Designing a minibinder against a Clostridiaceae PTS system IIB component

Target, the PTS system IIB component: MKIVTCCGSGLVTSFMIQTNVEKALKELEINDIDVEVSSVGAAKNIPAEIYIGGREISSQLGMLDGKVIVLNNIIDSMEIRAKLAEALTELNYFN

Starting binder: STEARAREIFAAAEARELSVDEMLASAGWLLRAIRENSSPEQRDLYRRMVGLYEYLKGEAERDPEDPEFIETLRDFVMFLALNTLDVLAAN

Modelled complex:
């Protein structure tokens, strides 16, 4: 299973999201999911089950083939953990 | 204290009370605090954060008034402040 972190331009936001997602996965005791950084434009070419970005990626979500998480606050660890756990549950990861 | 200063920087960035120059100076200070208080196993993350900081300094020279840049830098300062607090708590 793969998670892609996306941002509109540059990669700074994607790296920050990657760091926070990896922390959330560790807190959930998950160690078998790859987290890859991308721009939103390049993300359409990276097969993944989950794509995560800030609100700036909302206009480009239709080109992503997977579950999309849009974060209101990319540094909010509680939001990230909650939305990640919800998405994994919807994907039957915990079964 | 280092902790008190990191919390002050976080609050000021969150409240949009810092100029671009003040945000860059705060990020530099936070990175030094992380370097001085981190363990060897945290060093790869520290190097990544330094790389992001150098990139953002370059963006500030190109277009410091770009709203997207300003929001990214603000997020980065807050990200560094939280990581500083995490490093202090762990070590």
């Amino acid at each position: 299973m793969k998670i892609v972190t996306c941002c509109g331009s540059g990669l700074v936001t994607s790296f920050m999201i990657q760091t926070n997602v990896e922390k959330a996965l560790k807190e959930l005791e998950i160690n078998d999911i790859d987290v890859e950084v991308s721009s939103v434009g390049a993300a359409k070419n990276i097969p993944a089950e989950i794509y995560i970005g800030g609100r700036e990626i909302s206009s480009q979500l239709g080109m992503l083939d997977g579950k999309v998480i849009v974060l209101n606050n990319i540094i909010d660890s509680m939001e990230i953990r909650a939305k990640l756990a919800e998405a994994l549950t919807e994907l039957n990861y915990f079964n | 204290s280092t902790e008190a200063r990191a919390r002050e920087i976080f609050a000021a960035a969150e409240a949009r009370e810092l100029s671009v120059d003040e945000m860059l100076a705060s990020a530099g200070w936070l990175l030094r605090a992380i370097r001085e208080n981190s363990s060897p196993e945290q060093r790869d993350l520290y190097r990544r954060m330094v790389g992001l900081y150098e990139y953002l300094k370059g963006e500030a020279e190109r277009d410091p008034e770009d709203p997207e840049f300003i929001e990214t830098l603000r997020d980065f300062v807050m990200f560094l402040a939280l990581n500083t607090l995490d490093v202090l708590a762990a070590n």

All structures and binding effects described here come from computation, and none has been measured in an experiment.

1. Problem: With the starting binder as the baseline, what do the edits L45Y, R48W and D75L do? Solution: Predicted binding is greatly reduced. On binder helix 3, Y45 still lies against target T19 and adds a hydrogen bond to target E22, while W48 keeps target F15 but loses arginine's hydrogen bond to target Q18. On helix 4, L75 retains the contact with target I74. Binder F10 also loses target I75, and these losses may outweigh the new bond.

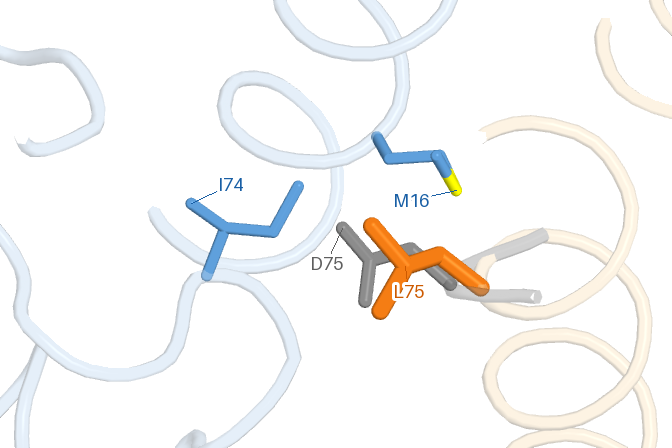
D75L near target M16 and I74, with the old side chain in gray, the new one in orange and target residues in blue. Here and below, any dashes link polar atoms that lie close in one sampled model; only those that persist from model to model count as bonds in the text.

2. Problem: How does the baseline respond to R48L, D75N and L82N? Solution: Predicted binding is improved, and this mutant becomes the baseline. L48 keeps target F15 without bonding to target Q18. N75 reaches both target I74 and I75, where aspartate reached only I74, while position 82 on helix 4 still just grazes target I75. A neutral amide may sit more comfortably than a charge beside these isoleucines, though no edit is tested alone.

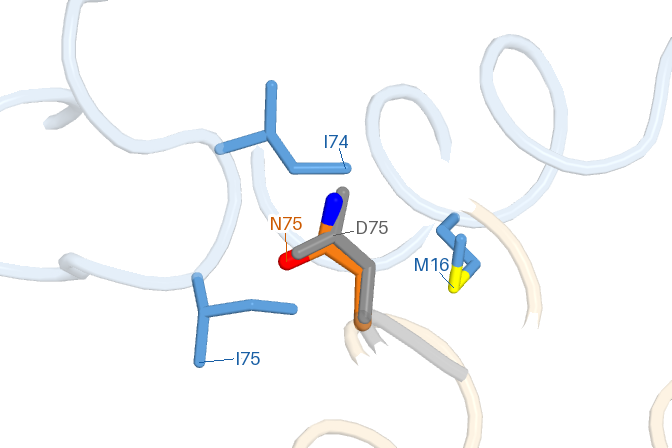
D75N with target M16, I74 and I75.

3. Problem: What follows from E68H and T72R, both on helix 4? Solution: The mutant ranks lower. H68 gives up glutamate's faint contact with target S9. T72 rested against target V12, whereas R72 only brushes target T13 and M16. A long, charged side chain seems a poor substitute for compact threonine beside that valine.

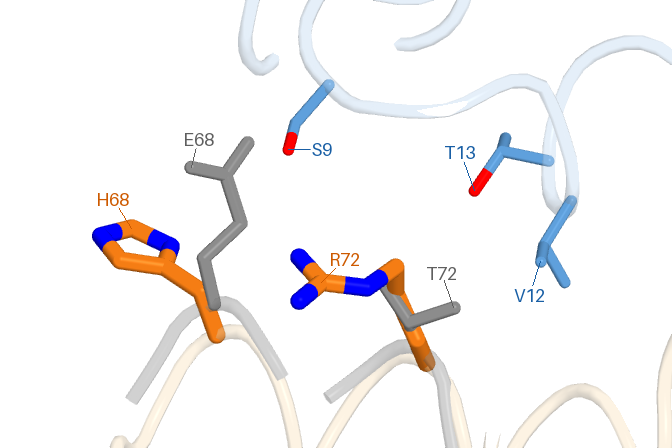
T72R and E68H with target S9, V12 and T13.

4. Problem: What happens with F79H and D86P on helix 4? Solution: The pair is predicted to impair binding severely, and no reliable bound arrangement emerges. In the baseline, F79 spans target M16, T19 and N20, and D86 forms a salt bridge with target K23. Histidine is smaller and more polar than phenylalanine, while proline removes the charge and tends to disrupt helices. Either could be responsible.

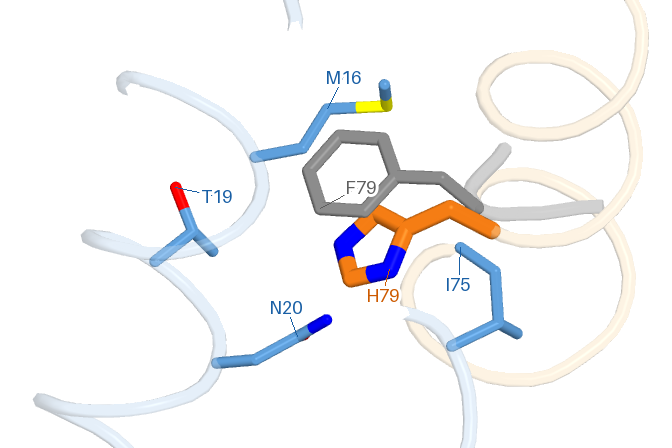
F79H laid onto the baseline pose, with target M16, T19, N20 and I75.

5. Problem: How does a mutant with L45Y and L52M on helix 3 compare? Solution: It ranks below the baseline. Y45 meets target T19 as leucine did, M52 preserves the contacts with target V12 and F15, and binder Y55 gains target G10. These contacts do not explain the decline.

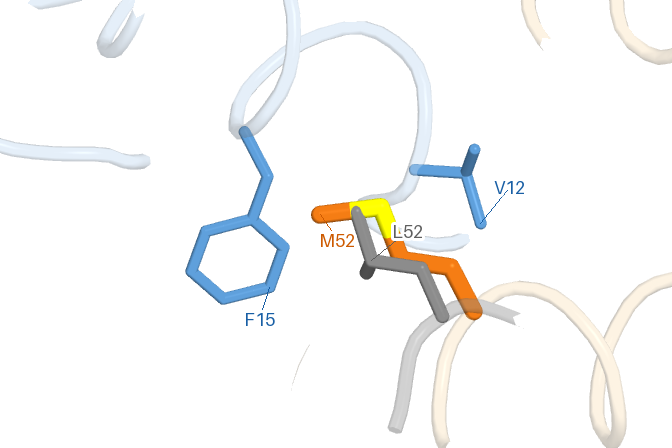
L52M with target V12 and F15.

6. Problem: What is the effect of two methionines, L56M and F79M? Solution: They are expected to reduce affinity sharply, and the binder cannot be placed with confidence. Baseline L56, on helix 3, sits against target V12, while F79 covers target M16, T19 and N20. Methionine is also hydrophobic, so the shape of a branched leucine or a flat ring may matter as well as its nonpolar character.

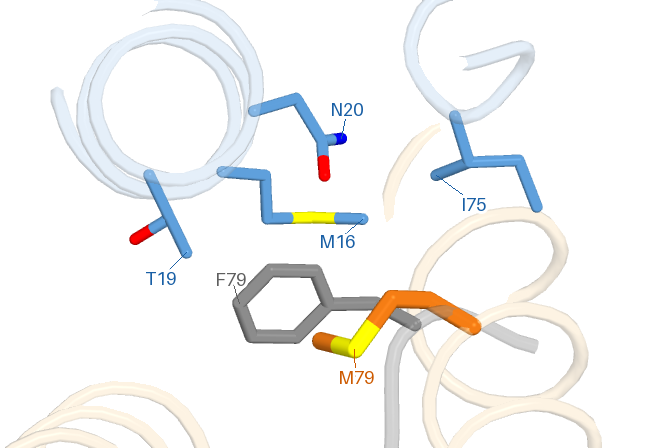
F79M with target M16, T19, N20 and I75.

7. Problem: Where do L48S and N75D leave the design? Solution: Predicted binding is reduced. S48 still touches target F15, which binder L45 now reaches too, and D75 adds target M16 to I74 and I75. The wider contact may be offset by serine's small nonpolar surface, or by the cost of returning a charge to a hydrophobic patch.

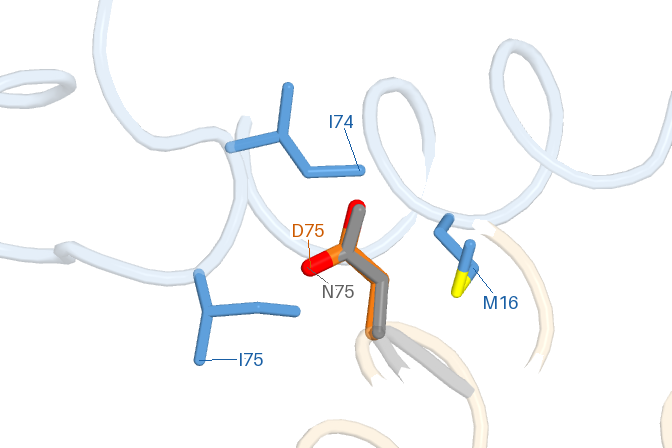
N75D with target M16, I74 and I75.

8. Problem: What do A11R and L48K do together? Solution: Predicted binding is essentially unchanged, and the baseline stays. Position 11, on helix 1, has no stable contact with the target before or after. K48 lies against target F15 as leucine did, plausibly using its hydrocarbon stem, so this position appears to tolerate a positive charge on a long side chain.

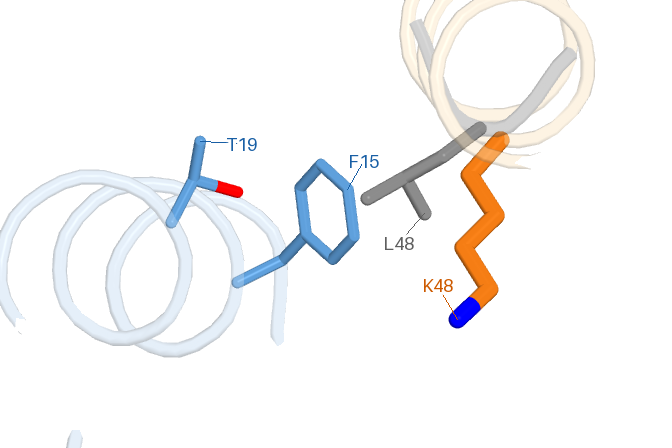
L48K with target F15 and T19.

9. Problem: How does the binder fare with L56D and M78E? Solution: It ranks far lower. D56 retains only a trace of leucine's contact with target V12. On helix 4, E78 stays against target I75, where methionine was. Both edits put a carboxylate beside a nonpolar side chain, which probably costs hydration without supplying a compensating partner.

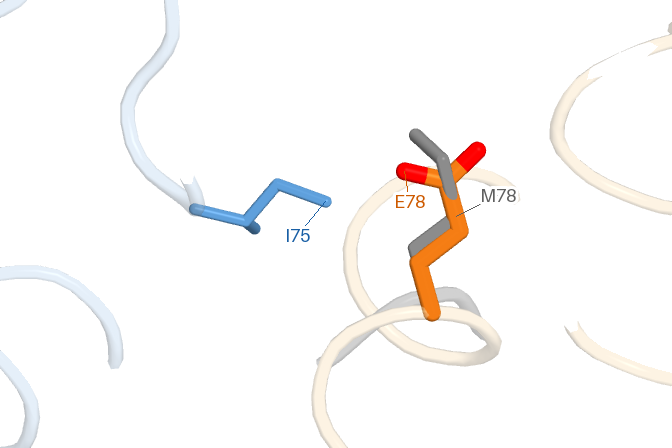
M78E with target I75.

10. Problem: What comes of combining L45Y, L48V and E68Y? Solution: Predicted binding is heavily reduced, with no dependable model of the complex. The original residues touched target T19, F15 and, faintly, S9, respectively. Valine is shorter than leucine and less suited to a helix, and both tyrosines add bulk. All three mutants containing L45Y rank lower, which casts suspicion on it without isolating it.

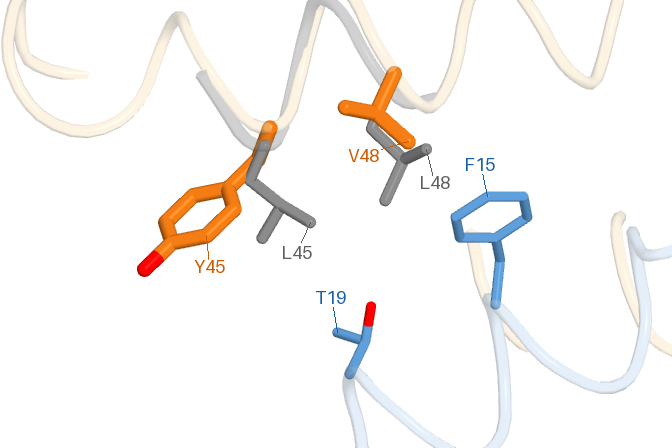
L45Y and L48V laid onto the baseline pose, with target F15 and T19.

11. Problem: What results from L52Y and Y55Q on helix 3? Solution: The mutant ranks about level with the baseline, which is retained. Y52 adds target L11 to V12 and F15, while Q55 keeps little of tyrosine's contact with V12. Binder L45 and M49 gain target F15, and binder N75 gains target M16. Packing gained around one ring may balance what is lost with the other.

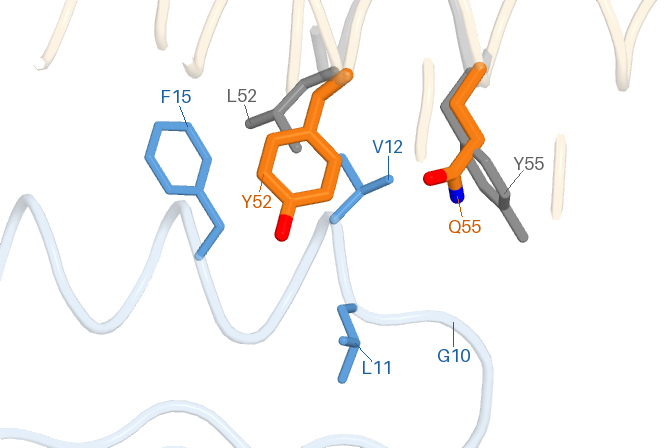
L52Y and Y55Q with target G10, L11, V12 and F15.

12. Problem: What happens when L52M is paired with D86V? Solution: Affinity is expected to fall steeply, and the binder's position becomes uncertain. L52 lay against target V12 and F15, and valine cannot reproduce the salt bridge from D86 to target K23. Because M52 kept its contacts in mutant 5, the missing salt bridge is the likelier cause.

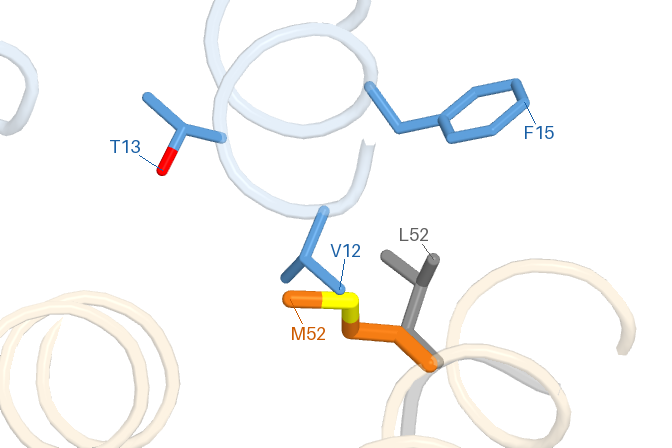
L52M laid onto the baseline pose, with target V12, T13 and F15.

13. Problem: How do Y55W, M78F and F79L affect the design? Solution: They are predicted to impair binding greatly, leaving no trustworthy bound structure. Larger rings replace the residues that met target V12 and I75, and leucine replaces the ring across target M16, T19 and N20. Crowding and lost coverage are both possible explanations.

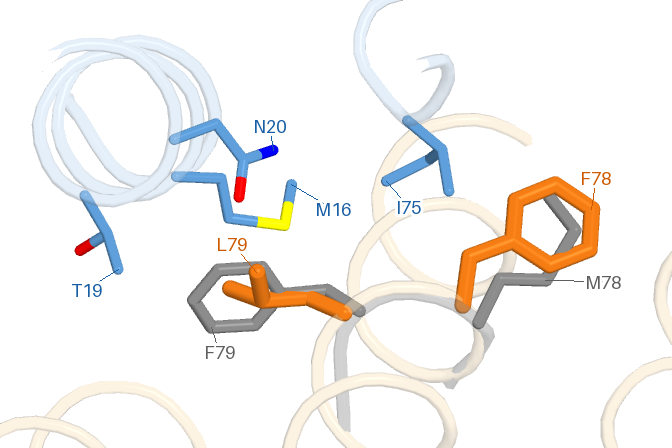
F79L and M78F laid onto the baseline pose, with target M16, T19, N20 and I75.

14. Problem: What about L56Y together with F79L? Solution: This mutant ranks much lower and yields no convincing placement. Tyrosine may be too large for leucine's spot beside target V12, and L79 may cover too little of target M16, T19 and N20. The poor result shared with mutant 13 points toward F79L, although its companion edits could also contribute.

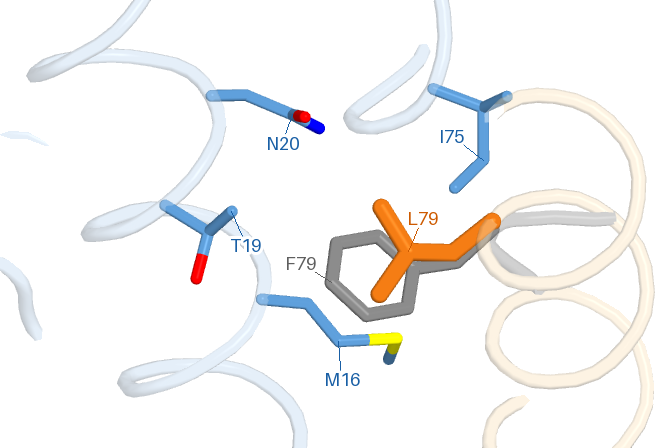
F79L laid onto the baseline pose, with target M16, T19, N20 and I75.

15. Problem: What is the effect of E68D, T72M and N75V? Solution: Predicted binding is reduced. The shorter D68 loses the slight touch on target S9. M72 keeps target V12, but binder L56 no longer reaches it, perhaps because of methionine's added bulk. V75 keeps target I74 and exchanges I75 for M16. More hydrophobic side chains do not, in this combination, appear to give a better fit.

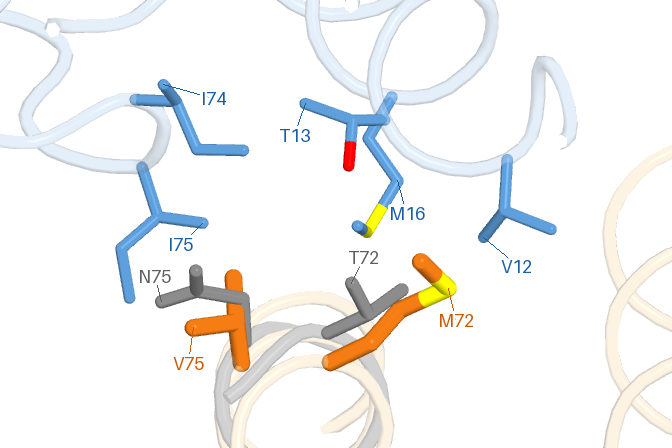
N75V and T72M with target V12, T13, M16, I74 and I75.

16. Problem: How does the baseline respond to L48R and L52A? Solution: The pair is expected to enhance affinity, and this mutant becomes the baseline. R48 lies against target F15 and restores the hydrogen bond to target Q18. A52 still meets target V12 and F15, while binder L45 and M49 gain F15 and binder Y55 gains target G10. Alanine may let helix 3 settle closer, but the level result of mutant 11 shows that a large residue can also be accommodated, and the two edits share the credit.

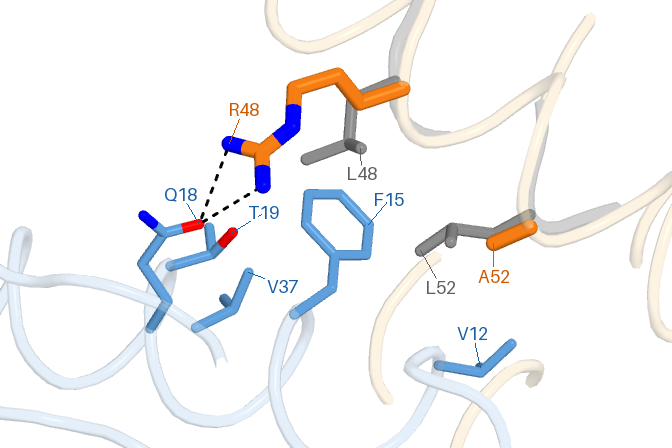
L48R and L52A with target V12, F15, Q18, T19 and V37.

17. Problem: What do R48W, F79V and N82Y do? Solution: Predicted binding is greatly reduced. W48 touches target F15 and M16 and trades the hydrogen bond with Q18 for one with T19. F79 covered target F15, M16, T19 and N20, but V79 retains only M16. Y82 leaves the edge of target I75 to lie against K23. Binder L45, M49 and A52 all lose target F15, suggesting that the new contacts cannot make up for the disrupted packing.

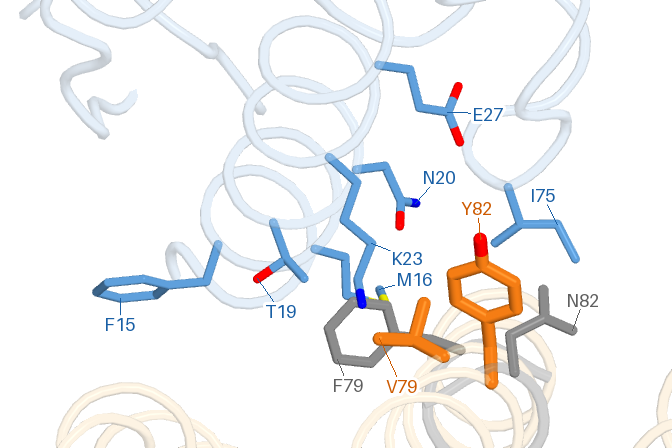
F79V and N82Y with target F15, M16, T19, N20, K23, E27 and I75.

The best design is mutant 16, which ranks far above the start and has a confidently predicted interface. It carries L52A, D75N and L82N, with position 48 returned to its original arginine.

Final binder: STEARAREIFAAAEARELSVDEMLASAGWLLRAIRENSSPEQRDLYRRMVGAYEYLKGEAERDPEDPEFIETLRNFVMFLANNTLDVLAAN

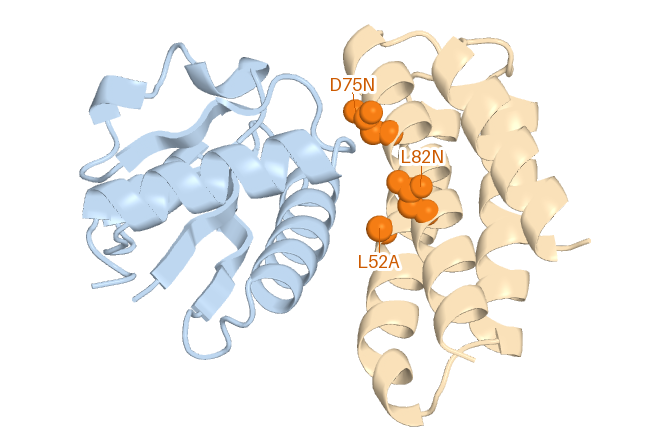
The final complex, with the target in pale blue, the binder in pale orange and side chains that differ from the start as orange spheres.

The predictions favor a binder that covers target V12, F15, M16 and T19 with well-fitted, largely nonpolar side chains. Binder F79 is central, and every mutant replacing it ranks far lower, though always alongside other edits. Around target V12, the favored set is a small A52, an aromatic Y55, a branched L56 and a compact T72. Binder L45 and M49 help enclose target F15, and F76 meets target M16. At target I74 and I75, the predictions favor a neutral N75, with hydrophobic F10 and M78 against I75.

Two polar interactions complete the preferred interface: binder R48 lies along target F15 while bonding to Q18, and an acidic D86 pairs with target K23. The predictions argue against acids at binder positions 56, 75 and 78, tyrosine at 45, tryptophan at 48, and giving up either the F79 ring or the D86 charge.